# Minibinder replacements against a Dyella HigA antitoxin

The target was a HigA family addiction module antitoxin from Dyella, possibly a single domain of it.

Target sequence: MCLTQLDPRLDVDPDTPLRRPGDVLLHDYMLPRDLSAAQLGRRTGVRASHLKGITLGTRRITPEIALRLACALEPTAFYWMALQWRFDLEKTQQQLTSRRASPKRASE

Starting binder, 67 residues: GPSEEAREFVAAFFMRQFGLTEEQVRLLFRNMPGDVIPFLRELLRHDEGFSEREKELIREFIRELEQ

Here is the predicted structure of the unmutated complex.
Amino acid sequence: MCLTQLDPRLDVDPDTPLRRPGDVLLHDYMLPRDLSAAQLGRRTGVRASHLKGITLGTRRITPEIALRLACALEPTAFYWMALQWRFDLEKTQQQLTSRRASPKRASE
Amino acid sequence: GPSEEAREFVAAFFMRQFGLTEEQVRLLFRNMPGDVIPFLRELLRHDEGFSEREKELIREFIRELEQ
Repeated sequence: MCLTQLDPRLDVDPDTPLRRPGDVLLHDYMLPRDLSAAQLGRRTGVRASHLKGITLGTRRITPEIALRLACALEPTAFYWMALQWRFDLEKTQQQLTSRRASPKRASE
Repeated sequence: GPSEEAREFVAAFFMRQFGLTEEQVRLLFRNMPGDVIPFLRELLRHDEGFSEREKELIREFIRELEQ
């Protein structure tokens, strides 16, 4: 009963750092289509300032925004949320691993 | 109730649909319920092909997260 399958564009090499979702939106979707934040905002109903914040990395793609992006662009809301959630969760895990693996203290 | 079954169902769905590990799904549910709950509500609203049992599990999981 899987409603959608994992988008093949999400099959990335696990050794390659995940891209910021806003960078994917800007470089893979907006720039190739000559879409500004204002133009995409009119097509999606999302404020241009929100979209600009997403492309700059200061705002997250929320479920509501993911649904609106799916109305104007080819990928579904599942794709957009996957980009955001994978990125956030990988960063959290990397931060936890890096902080636990701090440089050695004096010999223990 | 069957909250363990509800959590297991939604976790398996998220692992498959988003390509997340089990650890990542646990972190998502714990740290981002403000994303997860609205997303699940939209799934229920849009009739994504879930059975009635599956929809009830999703509703139960939402209630658990809201506590």

The site was largely helical. It combined the target's nonpolar P63, L67, F78, M81, W85 and L89 with polar R60, E64, R86 and Q93, and the binder met it with three helices and their loops.

All structures and binding effects here were computed, not measured. Each mutant was made from the baseline, the best design up to then, and its replacements were carried forward only if it outranked that baseline.

## 1. F14->Q and L27->K

The first mutant combined F14->Q and L27->K, which were predicted to hurt binding badly. In the binder, F14 of helix 1 had rested on target W85, while L27 of helix 2 grazed target L89 and Q93. The mutant could not be placed reliably, perhaps because both nonpolar side chains had become polar.

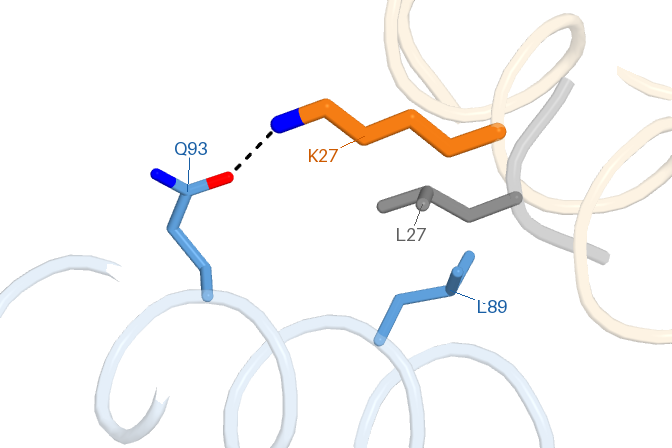
L27->K beside target L89 and Q93, with the old side chain gray, the new one orange and target residues blue. Each close-up shows one of several predicted models, with close polar atoms joined by dashes; the text goes by what most predictions agree on, which may be fewer bonds.

## 2. N31->R and P38->E

Predicted binding after N31->R and P38->E was better than the baseline's. Neither original residue had held a steady contact. R31 brushed target T92 and L96, while E38 in helix 3 lay against target P63 and hydrogen-bonded to the backbone of E64, despite their like charges. Either replacement could have helped, and both were kept.

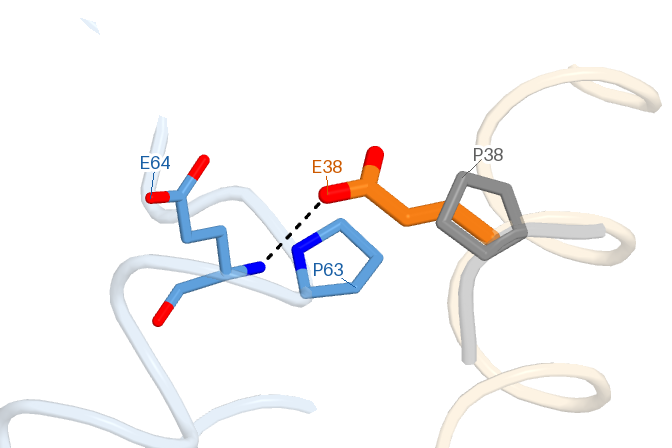
P38->E with target P63 and E64.

## 3. F18->M, D35->E and E48->Q

The modelled affinity with F18->M, D35->E and E48->Q exceeded the baseline's. M18 in helix 1 kept phenylalanine's contacts with target F78, M81, A82 and W85. E35 in helix 3 retained the salt bridge to target R60 and hydrogen bond to W85, while loop residue 48 left target M1 and skimmed L3 and F78.

Binder V36 and F39 gained packing, though E38 lost its hydrogen bond. Flexible methionine may have let the interface settle, but no replacement was isolated. All three were kept.

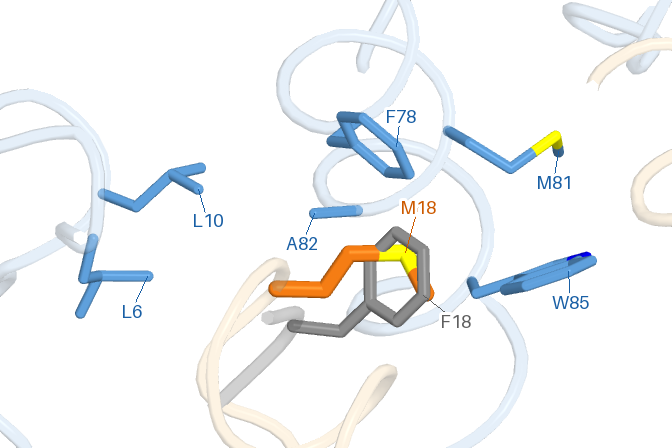
F18->M among target F78, M81, A82 and W85.

## 4. M32->I and H46->F

Two loop replacements, M32->I and H46->F, weakened predicted binding. I32 settled on target W85, which methionine had only grazed, and F46 firmed up a faint contact with target L67. The added packing did not explain the loss.

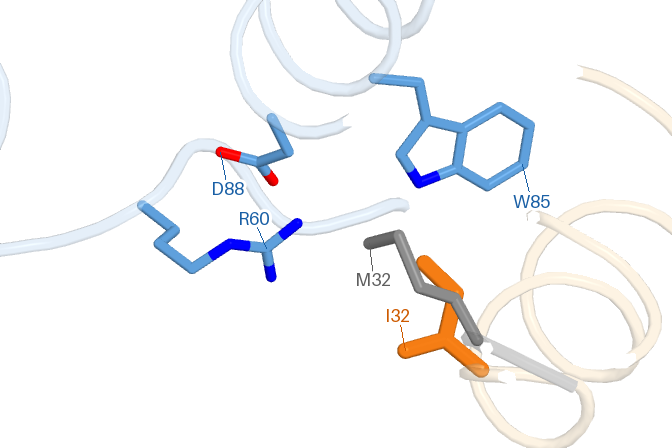
M32->I near target R60, W85 and D88.

## 5. E38->M and E42->I

Binding after E38->M and E42->I was computed to be on par with the baseline's, so neither was kept. In helix 3, M38 stayed on target P63, and I42 added P63 to the existing contact with target L67. Trading both acids for nonpolar residues brought no net gain.

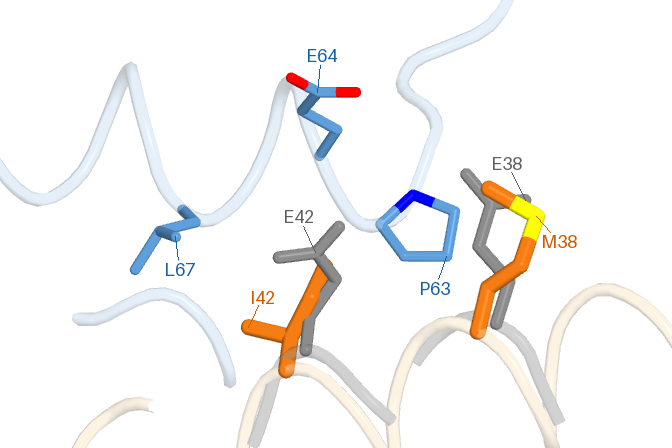
E38->M and E42->I beside target P63, E64 and L67.

## 6. M32->I and L43->F

The expected affinity with M32->I and L43->F trailed the baseline's. I32 again lay on target W85, and the larger F43 in helix 3 met target F78 as leucine had. Both mutants containing I32 lost ground, hinting that a branched side chain suited this loop poorly.

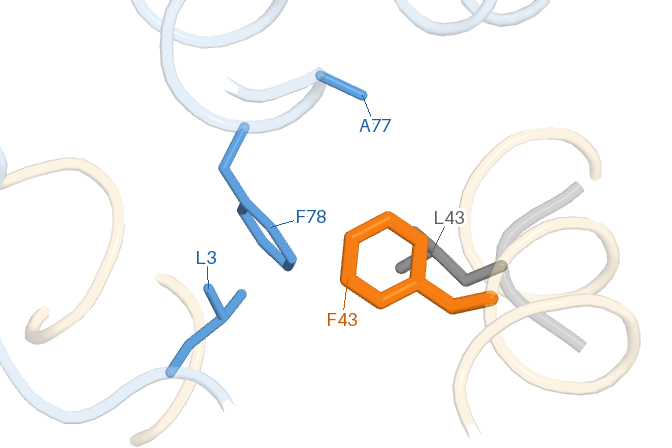
L43->F near target L3, A77 and F78.

## 7. E38->A and L43->M

E38->A with L43->M left predicted binding about the same, and neither was kept. Alanine still touched target P63, suggesting that glutamate's charge was dispensable there. M43 preserved the nonpolar contact with target F78 and also reached L67.

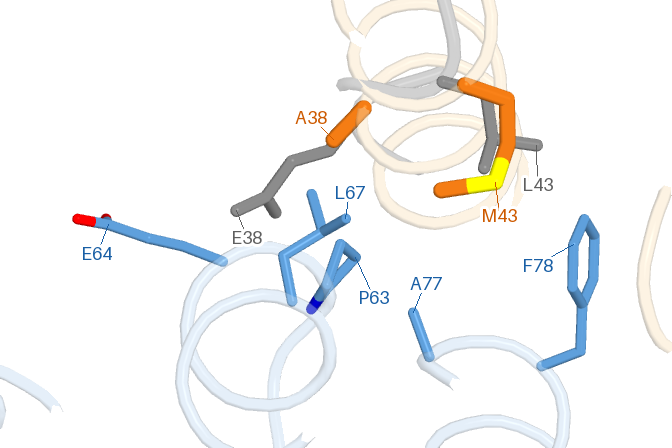
E38->A and L43->M with target P63, L67 and F78.

## 8. E35->D and E38->D

Modelled binding after E35->D and E38->D roughly matched the baseline's, which stayed in place. The shorter D35 still paired with target R60 and hydrogen-bonded to W85, while D38 remained on target P63. Either acid appeared to serve at position 35.

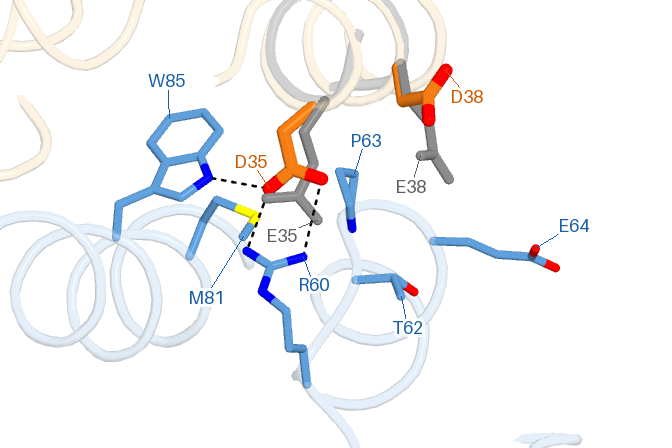
E35->D and E38->D near target R60, P63 and W85.

## 9. L27->M, L28->F and L43->V

The predicted affinity with L27->M, L28->F and L43->V fell far below the baseline's. L27 had by now spanned target L89, T92 and L96, but methionine held only L89. F28 stayed on target W85 and L89, and V43 on F78. Binder M18 and V36 lost contacts with target M81 and W85, respectively, so the bulky ring in helix 2 may have disturbed neighboring packing.

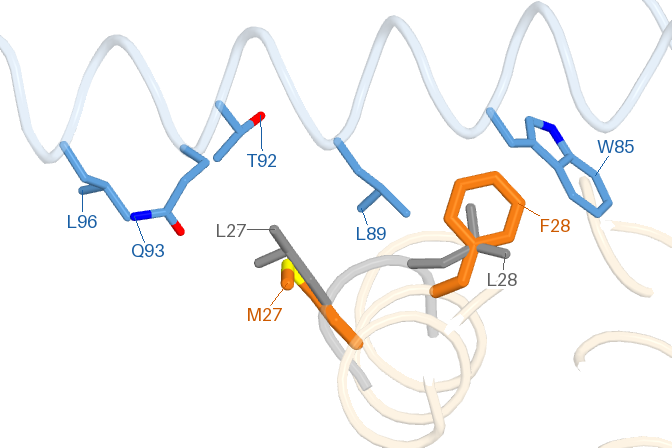
L27->M and L28->F against target W85, L89, T92 and L96.

## 10. F14->I, Q17->H and L28->F

Together, F14->I, Q17->H and L28->F were expected to weaken binding sharply. I14 hardly reached target W85. H17 gave up glutamine's hydrogen bond to the target L3 backbone and only brushed D11, V12 and F78. F28 kept leucine's partners, but binder M18 lost its backbone hydrogen bond to target R86. Helix 1 seemed less well seated.

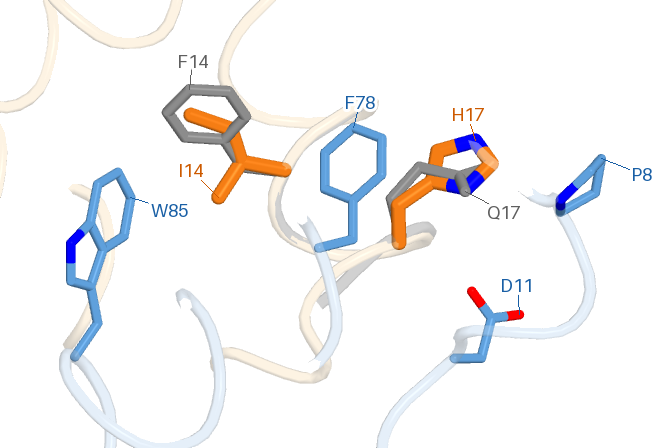
F14->I and Q17->H near target P8, D11, F78 and W85, with the old binder laid onto the new pose.

## 11. M18->I and L27->Q

Computed binding after M18->I and L27->Q was far worse than the baseline's. I18 kept target A82 and W85 but lost F78, M81 and the hydrogen bond to R86. Polar Q27 only skimmed target L89, leaving T92 and L96. Both positions had surrendered nonpolar packing, a likely cause.

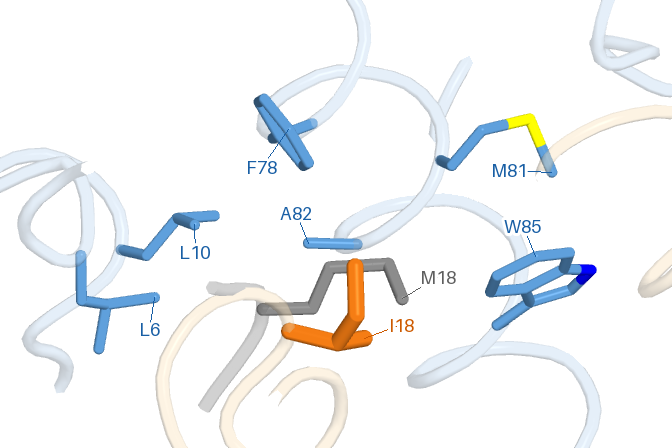
M18->I among target F78, M81, A82 and W85.

## 12. L20->Y and F39->R

The modelled affinity with L20->Y and F39->R trailed the baseline's by a wide margin, and no dependable pose emerged. Loop residue L20 had leaned on target R86, while F39 in helix 3 had covered target P63, A77, F78, M81 and W85. Burying a charge there would probably be costly, though tyrosine may have contributed.

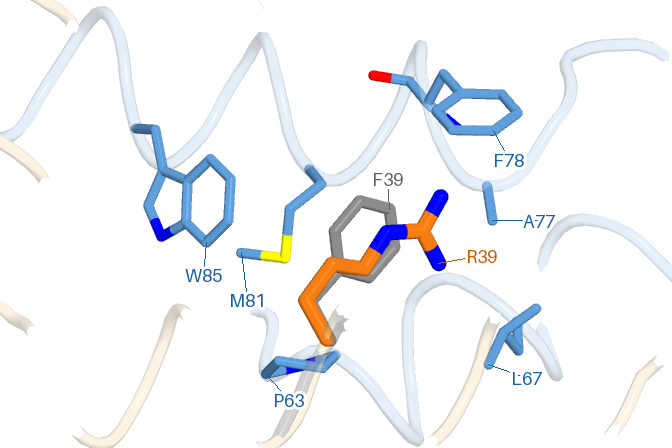
F39->R near target P63, F78, M81 and W85, with the mutant laid onto the earlier design's pose.

## 13. M18->I and G19->E

Pairing M18->I with G19->E greatly reduced predicted binding. E19 formed a salt bridge with target R86, which glycine had scarcely touched, but I18 again missed target M81. Isoleucine may have lacked the reach needed, and the loop may also have relied on glycine's flexibility.

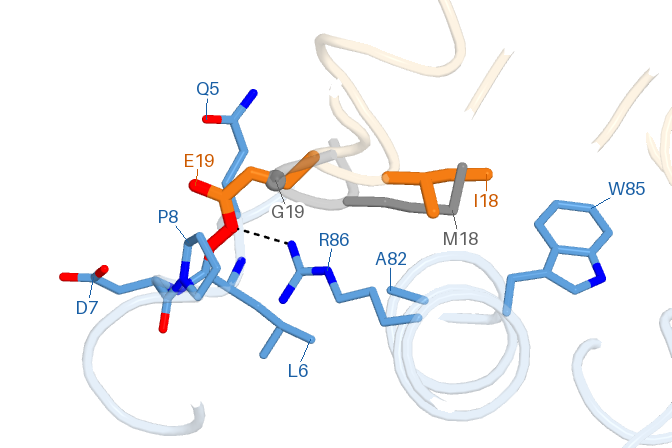
M18->I and G19->E near target A82, W85 and R86.

## 14. Q17->Y, F39->H and H46->A

Expected binding after Q17->Y, F39->H and H46->A was worse than the baseline's. Y17 lay on target L3, T4 and F78 without glutamine's hydrogen bond, and A46 lost a faint contact with target L67. The smaller, more polar H39 retained only target F78 and W85, plausibly leaving that patch underfilled.

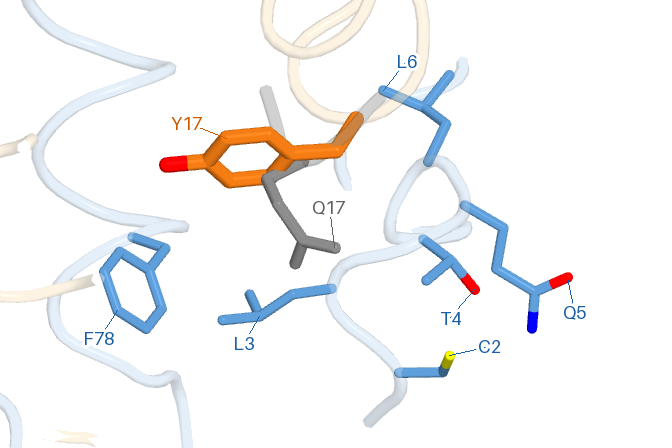
Q17->Y beside target L3, T4 and F78.

## 15. F39->T and L43->D

The computed affinity with F39->T and L43->D fell short of the baseline's. T39 lost target P63, A77 and M81, while D43 set a charge against target F78 in place of leucine. Both seemed poor matches for this nonpolar surface.

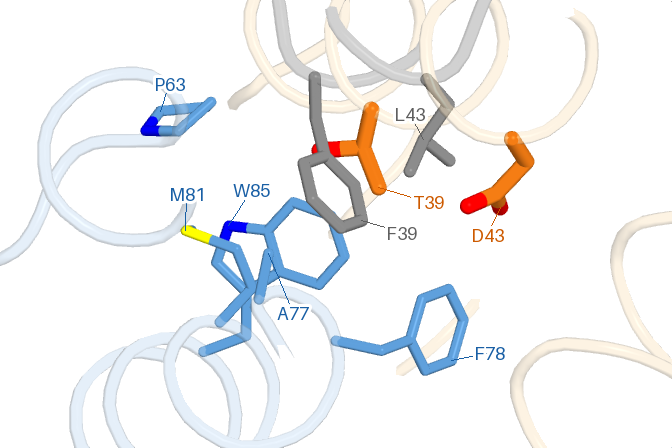
F39->T and L43->D near target P63, F78, M81 and W85.

## 16. F13->R and E42->L

F13->R with E42->L was predicted to improve binding, and both were kept. R13 in helix 1 stayed on target F78, which binder F14 now also reached. L42 extended from target L67 to P63 and E64. Removing an acid near E64 may have helped, but I42 had brought no gain in mutant 5, so the credit remained uncertain.

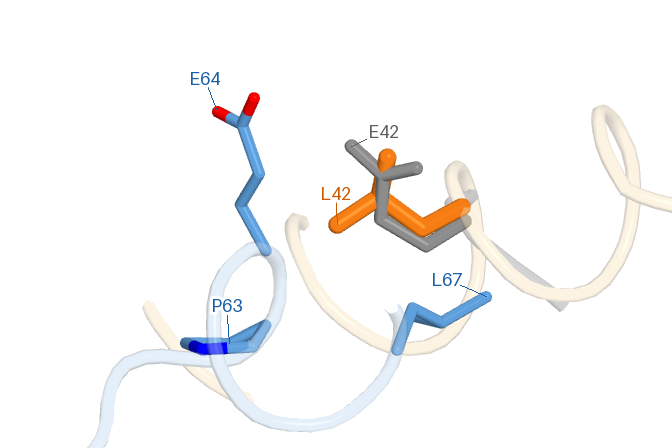
E42->L against target P63, E64 and L67.

## 17. F14->L, E38->S and F39->M

Modelled binding after F14->L, E38->S and F39->M was weaker than the new baseline's. L14 lost target W85 and only grazed F78. S38 stayed on target P63, and M39 kept most of phenylalanine's contacts except target L67. Since position 38 had been tolerant, the missing rings were the likelier cause.

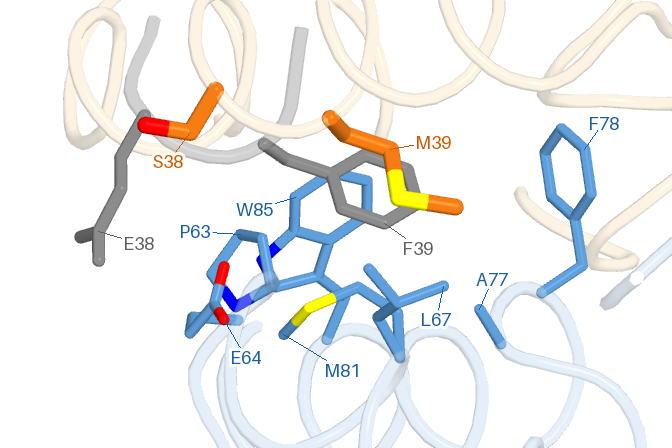
E38->S and F39->M near target P63, L67, F78 and W85.

## 18. L28->A, E35->F and F39->L

The predicted affinity with L28->A, E35->F and F39->L lay far below the baseline's. A28 lost target W85. F35 touched target R60 and W85 but could form neither the salt bridge nor the hydrogen bond, and L39 held only W85. Packing and polar pairing were lost together, so their shares were unclear.

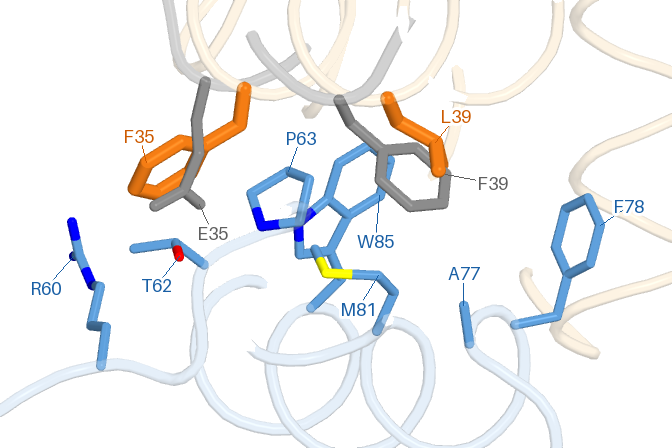
E35->F and F39->L near target R60, P63, M81 and W85.

## What the predictions favored

The best design was mutant 16, carrying F13->R, F18->M, N31->R, D35->E, P38->E, E42->L and E48->Q. Its interface was confidently modelled, and its predicted binding far surpassed the starting binder's.

Final sequence: GPSEEAREFVAARFMRQMGLTEEQVRLLFRRMPGEVIEFLRLLLRHDQGFSEREKELIREFIRELEQ

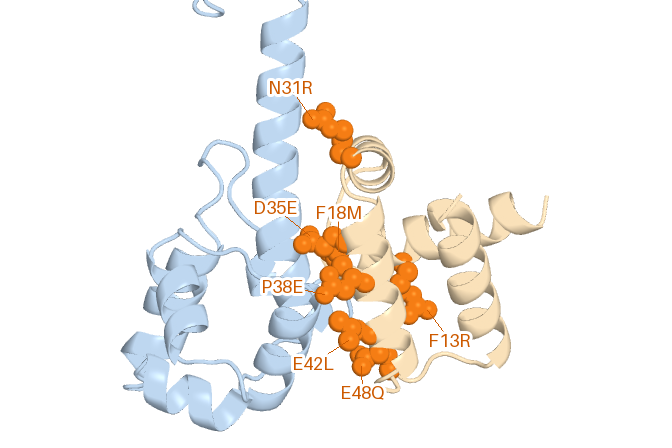
The final complex, with the target pale blue, the binder pale orange and side chains that differ from the start as orange spheres.

The predictions favored close nonpolar packing around target F78, M81, W85 and L89. In the binder, that meant phenylalanine at 14 and 39, methionine at 18, and leucine at 27 and 28, with an acid at 35 facing target R60 and W85. Leucine at 42 and leucine or methionine at 43 suited the surface around target L67 and F78, while binder position 38 accepted varied side chains.

Replacements were always tested in groups, so individual blame remained an inference. On that basis, the predictions argued against isoleucine at binder positions 18 or 32, phenylalanine at 28, polar residues at 27, and giving up the phenylalanine at 14 or 39.